User: This nanobody is designed against a cystatin domain-containing protein from Naegleria. How does it sit?

Target: MKPGSIGNEKQADEEVKQVIEAVKGEVEQKLGKTLQKYEPLKYATQVVAGTNYFVKVDTGDDIVHLRIYVHFSGSKQLHGVKTGETATSPIQHF

Starting design: QVQLQESGGGLVQPGGSLRLSCAASGRTSSTDIMGWFRQAPGKGREFVASIYLGNGATDYTDSVKGRFTISRDNAKNTMYLQMNNLKPEDTATYYCARQSHVYSGGSSRLEKHWGQGTQVTVSS

Folding the sequences together gives this model.
């Protein structure tokens, strides 16, 4: 019995780059600024009725964690932003 | 790896019904998502319905809500799409799809796998 638990942290790859690019506008809106740096560092996934991506992103001014829901159709929605993290902060559910 | 085989397509009049089946060979997991996409001529492949194998949660594209029902038979490792009140705009090739974890070198990635497709034609 393993409901959708968060998987292990992985190094950023092309998969997660495409995922976070799709929601960049929403991230900028939530942060209230245009981002000059937007580089994913690590991520983890959680499979539920779709897939939650928890992504550690370096924005230059801050390290943030994003939660992005990817529906089975392929659509992507920003579901959360956690600011004030560090490069070594573990990815946790939020 | 699991292979997917669709069946149940055909020609039907508007207002009619069809039931599509997708048989999965091999092992499936409670973290899998299975579902249906369709592609009409000259158009992109679009999402129709999905079911999460962990708890049976379902989702549908708006144009089929109330008309289509996705279900599974765990004992037969088979997923179904019951299509009622069919309309000409439902005409398409219907593809079964499965998202699963693929493990390699102590890590995993999510992959989506596709069946070959089955034709549904709604015409008078």
């Amino acid at each position: 019995m393993k409901p959708g638990s968060i998987g292990n942290e992985k190094q950023a790859d092309e998969e997660v780059k495409q995922v976070i690019e799709a929601v960049k506008g929403e991230v900028e809106q939530k942060l209230g600024k245009t981002l000059q740096k937007y580089e994913p560092l690590k991520y983890a996934t959680q499979v539920v009725a779709g897939t939650n991506y928890f992504v550690k992103v370096d924005t230059g001014d801050d390290i943030v964690h994003l939660r992005i829901y990817v529906h089975f159709s392929g659509s992507k929605q920003l579901h959360g932003v956690k600011t004030g993290e560090t490069a070594t902060s573990p990815i946790q559910h939020f | 790896q699991v292979q997917l085989q669709e069946s149940g397509g055909g020609l039907v009049q508007p207002g009619g019904s069809l039931r599509l089946s997708c048989a999965a060979s091999g092992r499936t997991s409670s973290t899998d998502i299975m579902g249906w996409f369709r592609q009409a001529p000259g158009k992109g492949r679009e999402f129709v319905a999905s079911i999460y194998l962990g708890n049976g949660a379902t989702d549908y594209t708006d144009s089929v809500k109330g008309r289509f029902t996705i279900s599974r038979d765990n004992a037969k490792n088979t997923m179904y799409l019951q299509m009622n009140n069919l309309k000409p705009e439902d005409t398409a090739t219907y593809y079964c799809a499965r998202q699963s974890h693929v493990y390699s070198g102590g890590s995993s990635r999510l992959e989506k796998h596709w069946g070959q497709g089955t034709q549904v034609t709604v015409s008078s």

Model: It surrounds target loop residue Phe72 with framework residues Phe37 and Phe47 and side chains from all three CDRs. The CDRs also reach the target's strand and loop between Thr45 and Thr51. All structures and binding effects here are computed predictions, not measurements. Numbering is sequential along each chain, with no antibody scheme.

User: What happens with S50P, Y52L and K112R in the binder?

Model: Ser50 and Lys112 contact target Phe72, while Tyr52 lies along target Val47 to Ala49. The mutant is predicted to weaken binding and has no reliable pose. Proline may distort the strand leading into CDR2.

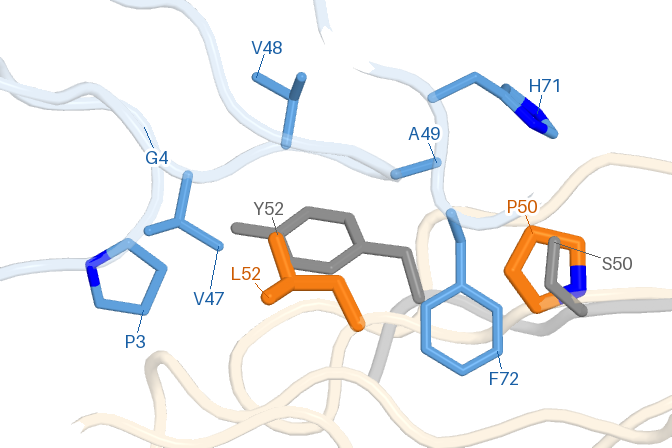
Y52L and S50P near target Val47 and Phe72, with old side chains gray, new ones orange and target residues blue. Throughout, dashed lines are the polar contacts of just the one model drawn; the text goes by what most predictions agree on, which may be fewer bonds.

User: And T31I, I33L and Y52R?

Model: Thr31 grazes target Lys2 and Val47, Ile33 rests against target Val47, Gly50 and Phe72, and Tyr52 hydrogen-bonds to the target's Val47 backbone. This set is expected to hurt. Its placement is too uncertain to show why.

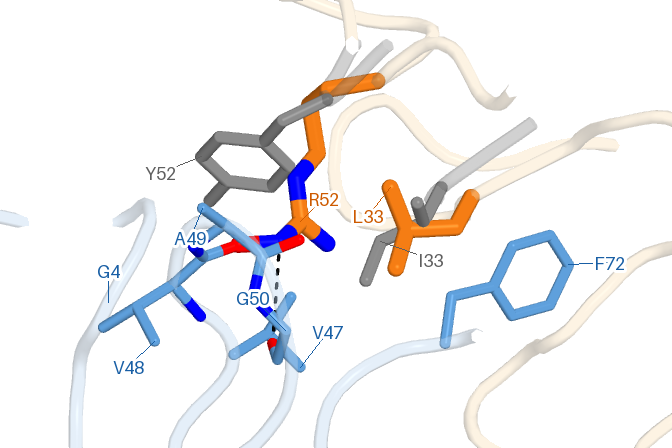
Y52R and I33L near target Val47 to Gly50 and Phe72.

User: What about T31Q, G35N, S108E and L110I?

Model: Thr31 and Gly35 touch only lightly. Ser108's backbone bonds to target Lys10, and Leu110 meets target Thr45, Val47 and Thr51. The result is a predicted loss, with no dependable contacts to explain it.

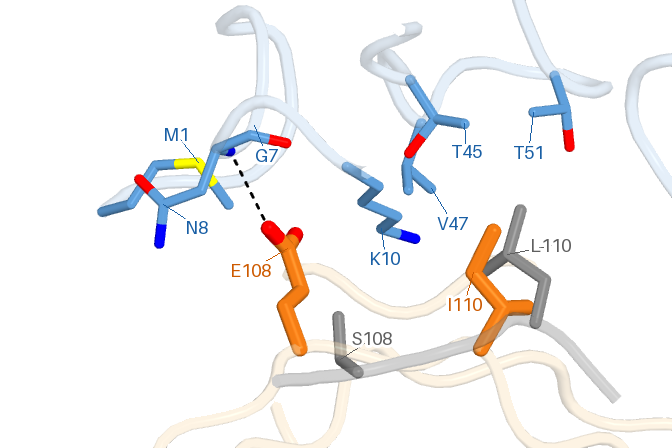
L110I and S108E near target Lys10, Thr45 and Thr51.

User: T31N, S50D, R98K and S108D?

Model: Thr31 is peripheral, Ser50 and, faintly, Arg98 touch target Phe72, and Ser108 bonds to target Lys10. The mutant is predicted to destabilize the complex. No clear pose emerges, though burying aspartate beside an aromatic ring could be costly.

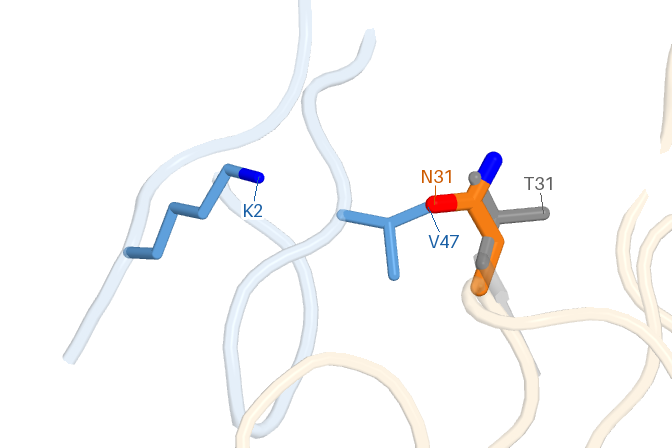
T31N beside target Lys2 and Val47.

User: How do S30T, S50M and D59E fare?

Model: Ser30 has no lasting contact, Ser50 borders target Phe72, and Asp59 hydrogen-bonds to target His71. These substitutions are expected to hurt. The pose is unresolved, but methionine may be too large there.

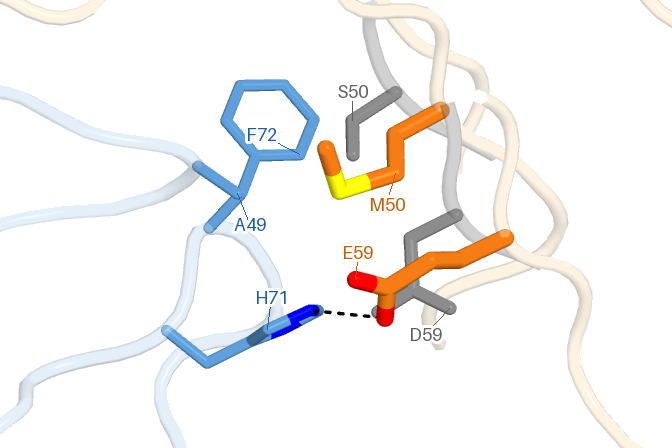
S50M and D59E near target His71 and Phe72.

User: What of I33Y, Y52M, Q99W and H101V?

Model: Ile33, Tyr52 and, marginally, His101 touch target Val47. Gln99 bonds to target Thr51 and flanks target Phe72. Binding is predicted to weaken, without a trustworthy pose. Two new bulky rings might crowd the site.

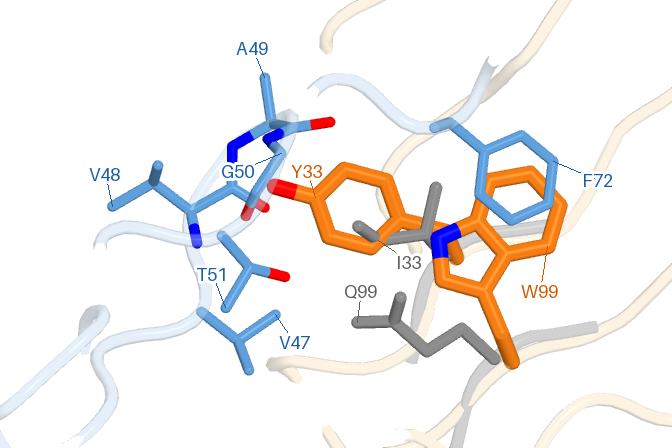
I33Y and Q99W laid onto the earlier pose, near target Val47, Thr51 and Phe72.

User: And I33A alone?

Model: Ile33 bridges target Val47, Gly50 and Phe72. Shortening it brings a predicted loss and uncertain docking, suggesting that this design relies on its hydrophobic bulk.

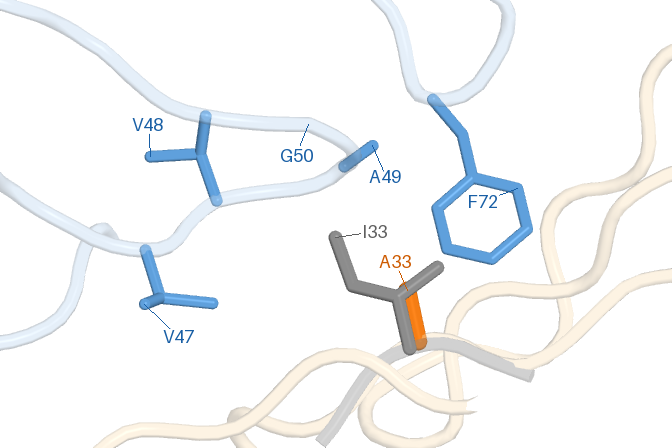
I33A near target Val47, Gly50 and Phe72.

User: I33G with G35Y and Q99V?

Model: All three original residues border target Phe72, Gly35 only just. The combination is expected to hurt, so the starting design remains the current lead. With no settled pose, lost packing and crowding by tyrosine are only possibilities.

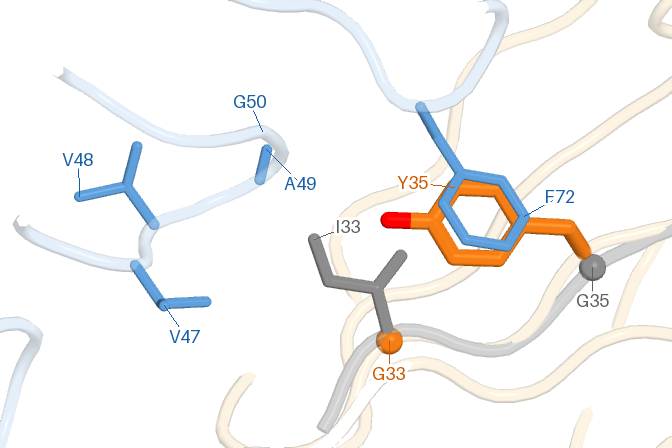
I33G and G35Y laid onto the earlier pose, near target Val47 and Phe72.

User: What about H101Y, G105S, S108G and L110P?

Model: In CDR3, His101 skims target Val47, Gly105 has no steady partner, Ser108 bonds to target Lys10, and Leu110 covers target Thr45, Val47 and Thr51. This mutant is predicted to strengthen binding and becomes the current lead.

Tyr101 presses against target Val47 and hydrogen-bonds to target Thr51 and the Gly50 backbone. Ser105 brushes target Lys10, Gly108's backbone bonds to target Thr45, and Pro110 meets target Tyr53. Ser107 gains a bond to target Asn8, while Ile33 and Tyr52 lose target Val47. Glycine and proline may reshape the loop to suit the target's strands, but no single substitution can be credited.

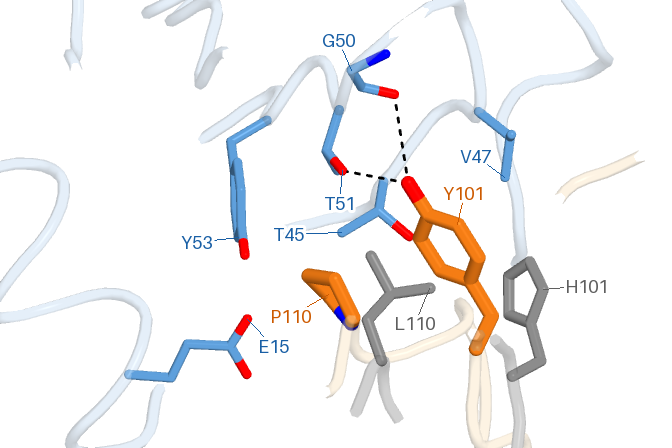
L110P and H101Y near target Val47, Gly50, Thr51 and Tyr53.

User: What does S104D do to that lead?

Model: Ser104 has no steady target contact. The substitution is predicted to destabilize the complex. Asp104 makes none either, but Tyr101 loses its hydrogen bonds while Arg109 gains a salt bridge to target Asp13. The loop probably shifts unfavorably.

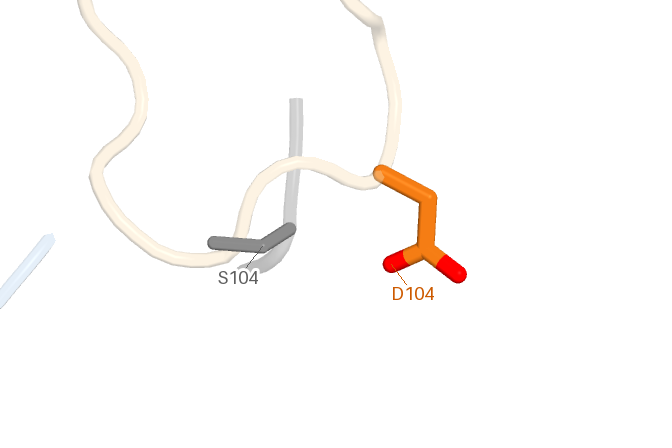
S104D, with no target residue close enough to draw.

User: I33N, S50A, D59E and R109S?

Model: Ile33 and Ser50 adjoin target Phe72, Asp59 bonds to target His71, and Arg109 lies against target Glu15. The predicted loss is large, with no credible pose. Disturbing several patches together may be responsible.

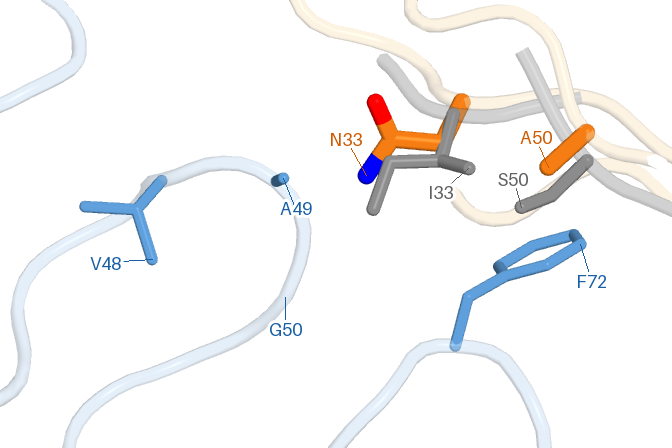
I33N and S50A near target Ala49 and Phe72.

User: How about T31G, Y52R and S107M?

Model: Thr31 touches target Val47, Tyr52 covers target Val48 and Ala49, and Ser107 bonds to the target backbone at Gly7, Asn8 and Thr45. The mutant is expected to hurt. Arg52 bonds to the target backbone from Val48 to Gly50, but Gly31 hardly makes contact and Met107 packs without hydrogen bonds. Losing serine's network plausibly outweighs the additions.

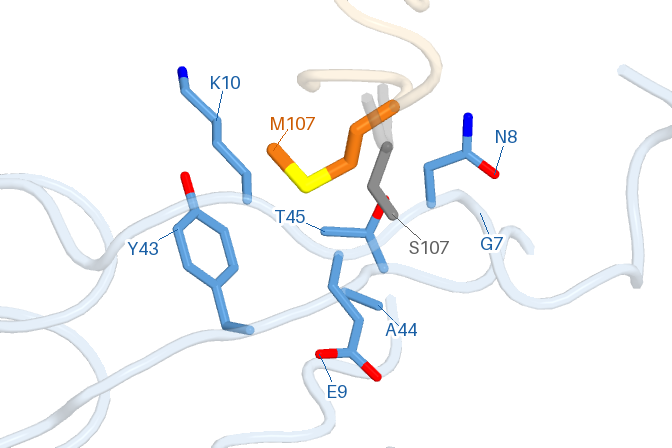
S107M near target Gly7, Asn8, Lys10 and Thr45.

User: And I33A, Y52F and Q99R?

Model: Ile33 contacts target Ala49 and Phe72, Tyr52 covers target Val48 and Ala49, and Gln99 bonds to target Thr51. Together the substitutions are predicted to stabilize the complex, and all three carry forward.

Arg99 hydrogen-bonds to the target backbone at Val48, Ala49 and Gly50, Phe52 adds contact with target Val47, and Ala33 and Arg99 both touch target Phe72. Arginine's multiple donors suit a loop's exposed carbonyls. Alanine, unfavorable alone in the starting design, may now leave room for it.

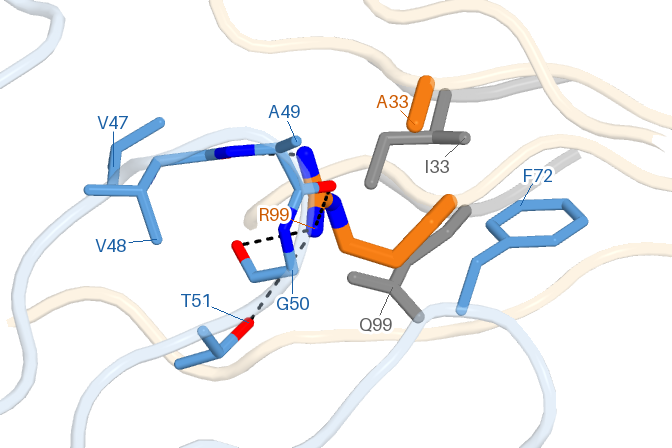
Q99R and I33A near target Val48, Ala49, Gly50 and Phe72.

User: R109S by itself?

Model: Arg109 forms a salt bridge with target Glu15, though it also lies near the like charge of target Lys10. Serine is predicted to weaken binding greatly, leaving no reliable pose. The salt bridge likely anchors CDR3.

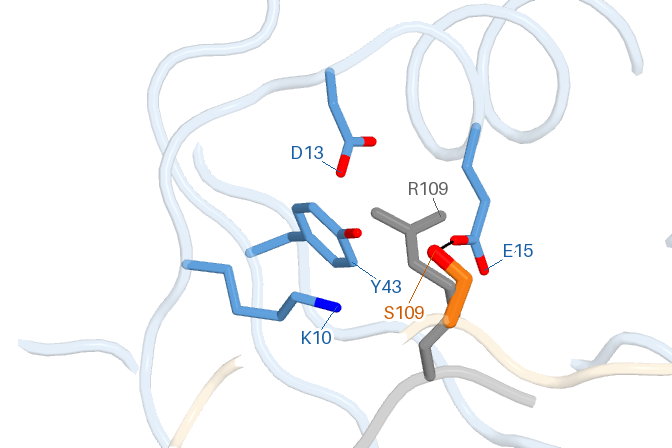
R109S near target Lys10, Asp13 and Glu15.

User: G35D?

Model: Gly35 just reaches target Phe72. Aspartate is expected to hurt badly. The placement is unresolved, but there is probably little room for a side chain, especially a charged one.

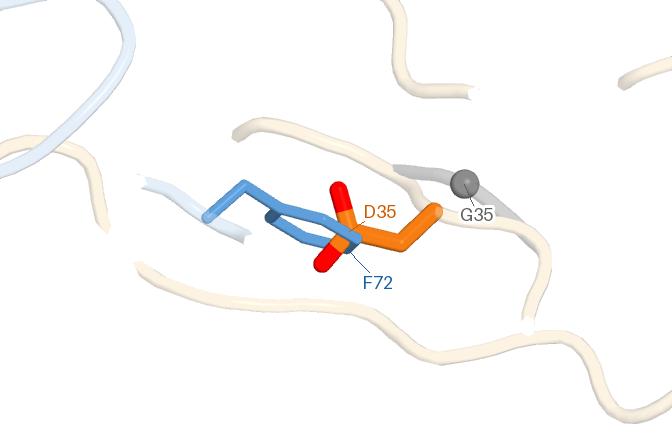
G35D laid onto the earlier pose, beside target Phe72.

User: What about T31V, G35Y and P110S?

Model: Thr31 rests on target Pro3 and Val47, Gly35 grazes target Phe72, and Pro110 lightly touches target Glu15, Thr51 and Tyr53. A large predicted loss follows, with no clear pose. Crowding at position 35 would fit, although this mutant does not isolate it.

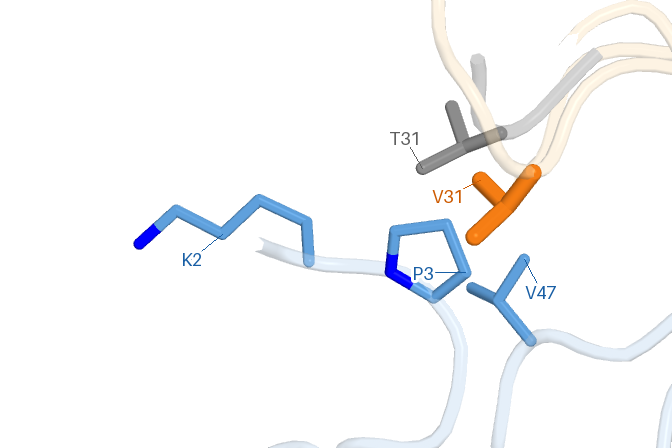
T31V laid onto the earlier pose, near target Lys2, Pro3 and Val47.

User: And E111K?

Model: Glu111 has no stable target contact. Reversing its charge is expected to help, and this mutant becomes the current lead. Lys111 also lacks a partner, while Ser107 picks up a bond to the target's Gly7 backbone. Direct contacts don't explain the gain, which may reflect the loop's shape.

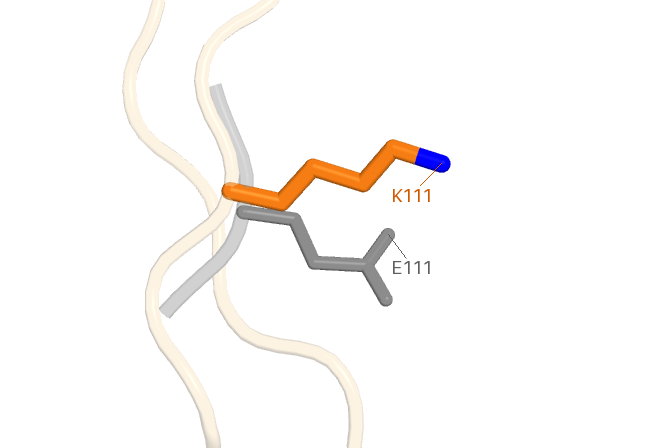
E111K, with no target residue close enough to draw.

User: What does F52Y do?

Model: Phe52 lies against target Pro3, Val47, Val48 and Ala49. Restoring tyrosine is predicted to weaken binding. It keeps only target Val48 and Ala49, and Ser107 loses its bond to target Gly7. The hydroxyl may fit this nonpolar patch poorly.

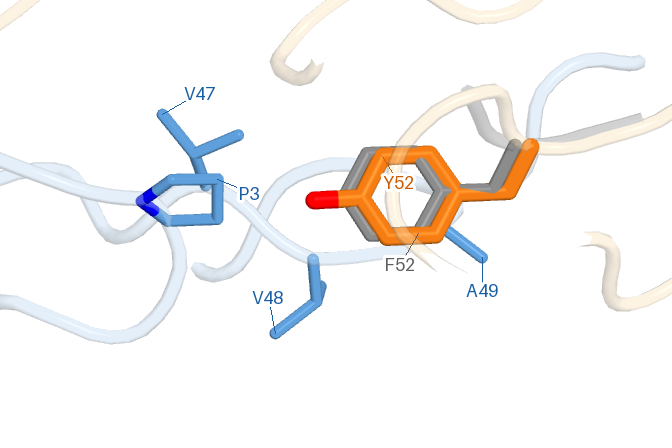
F52Y near target Pro3 and Val47 to Ala49.

User: D59E, Y103K and S107D?

Model: Asp59 bonds to target His71, Tyr103 touches target Met1, and Ser107 nestles among target Gly7, Asn8, Ala44 and Thr45. The mutant is predicted to destabilize the complex severely. Glu59 keeps its bond, but Lys103 loses contact and Asp107 holds only target Asn8 and Lys10. Tyr101 also loses its bond to target Gly50. Aspartate may fit poorly because, unlike serine, its side chain cannot donate to backbone carbonyls.

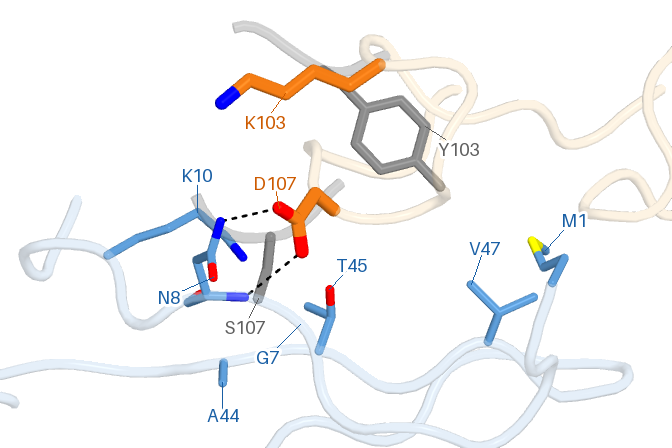
S107D and Y103K near target Met1, Gly7, Asn8 and Thr45.

User: Which design comes out best?

Model: The one carrying I33A, Y52F, Q99R, H101Y, G105S, S108G, L110P and E111K. It shows a large predicted gain over the start, with moderate confidence in the modelled interface.

Its sequence: QVQLQESGGGLVQPGGSLRLSCAASGRTSSTDAMGWFRQAPGKGREFVASIFLGNGATDYTDSVKGRFTISRDNAKNTMYLQMNNLKPEDTATYYCARRSYVYSSGSGRPKKHWGQGTQVTVSS

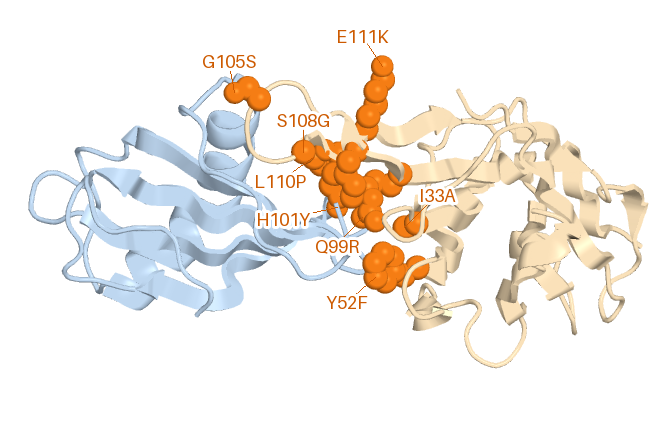
The final complex, with the target pale blue, the binder pale orange and changed side chains as orange spheres.

User: What does this target want from a binder?

Model: The predictions favor a pocket for target Phe72, with aromatic walls at binder positions 37 and 47 and small residues at 35 and 50. Beside it, they favor Phe52 on the target's nonpolar patch, and Arg99 and Tyr101 bonding to the target's loop backbone, accompanied by Ala33. These arrived in groups, so their individual shares are uncertain. Farther along CDR3, they favor a small hydrogen-bond donor at 107, Gly108 and Pro110, arginine at 109 facing target Glu15, and lysine over glutamate at 111.

They disfavor removing Arg109, restoring the hydroxyl at 52, and placing aspartate at 35 or 104. Every mutant that enlarges Gly35 or replaces Ser107 also shows a predicted loss.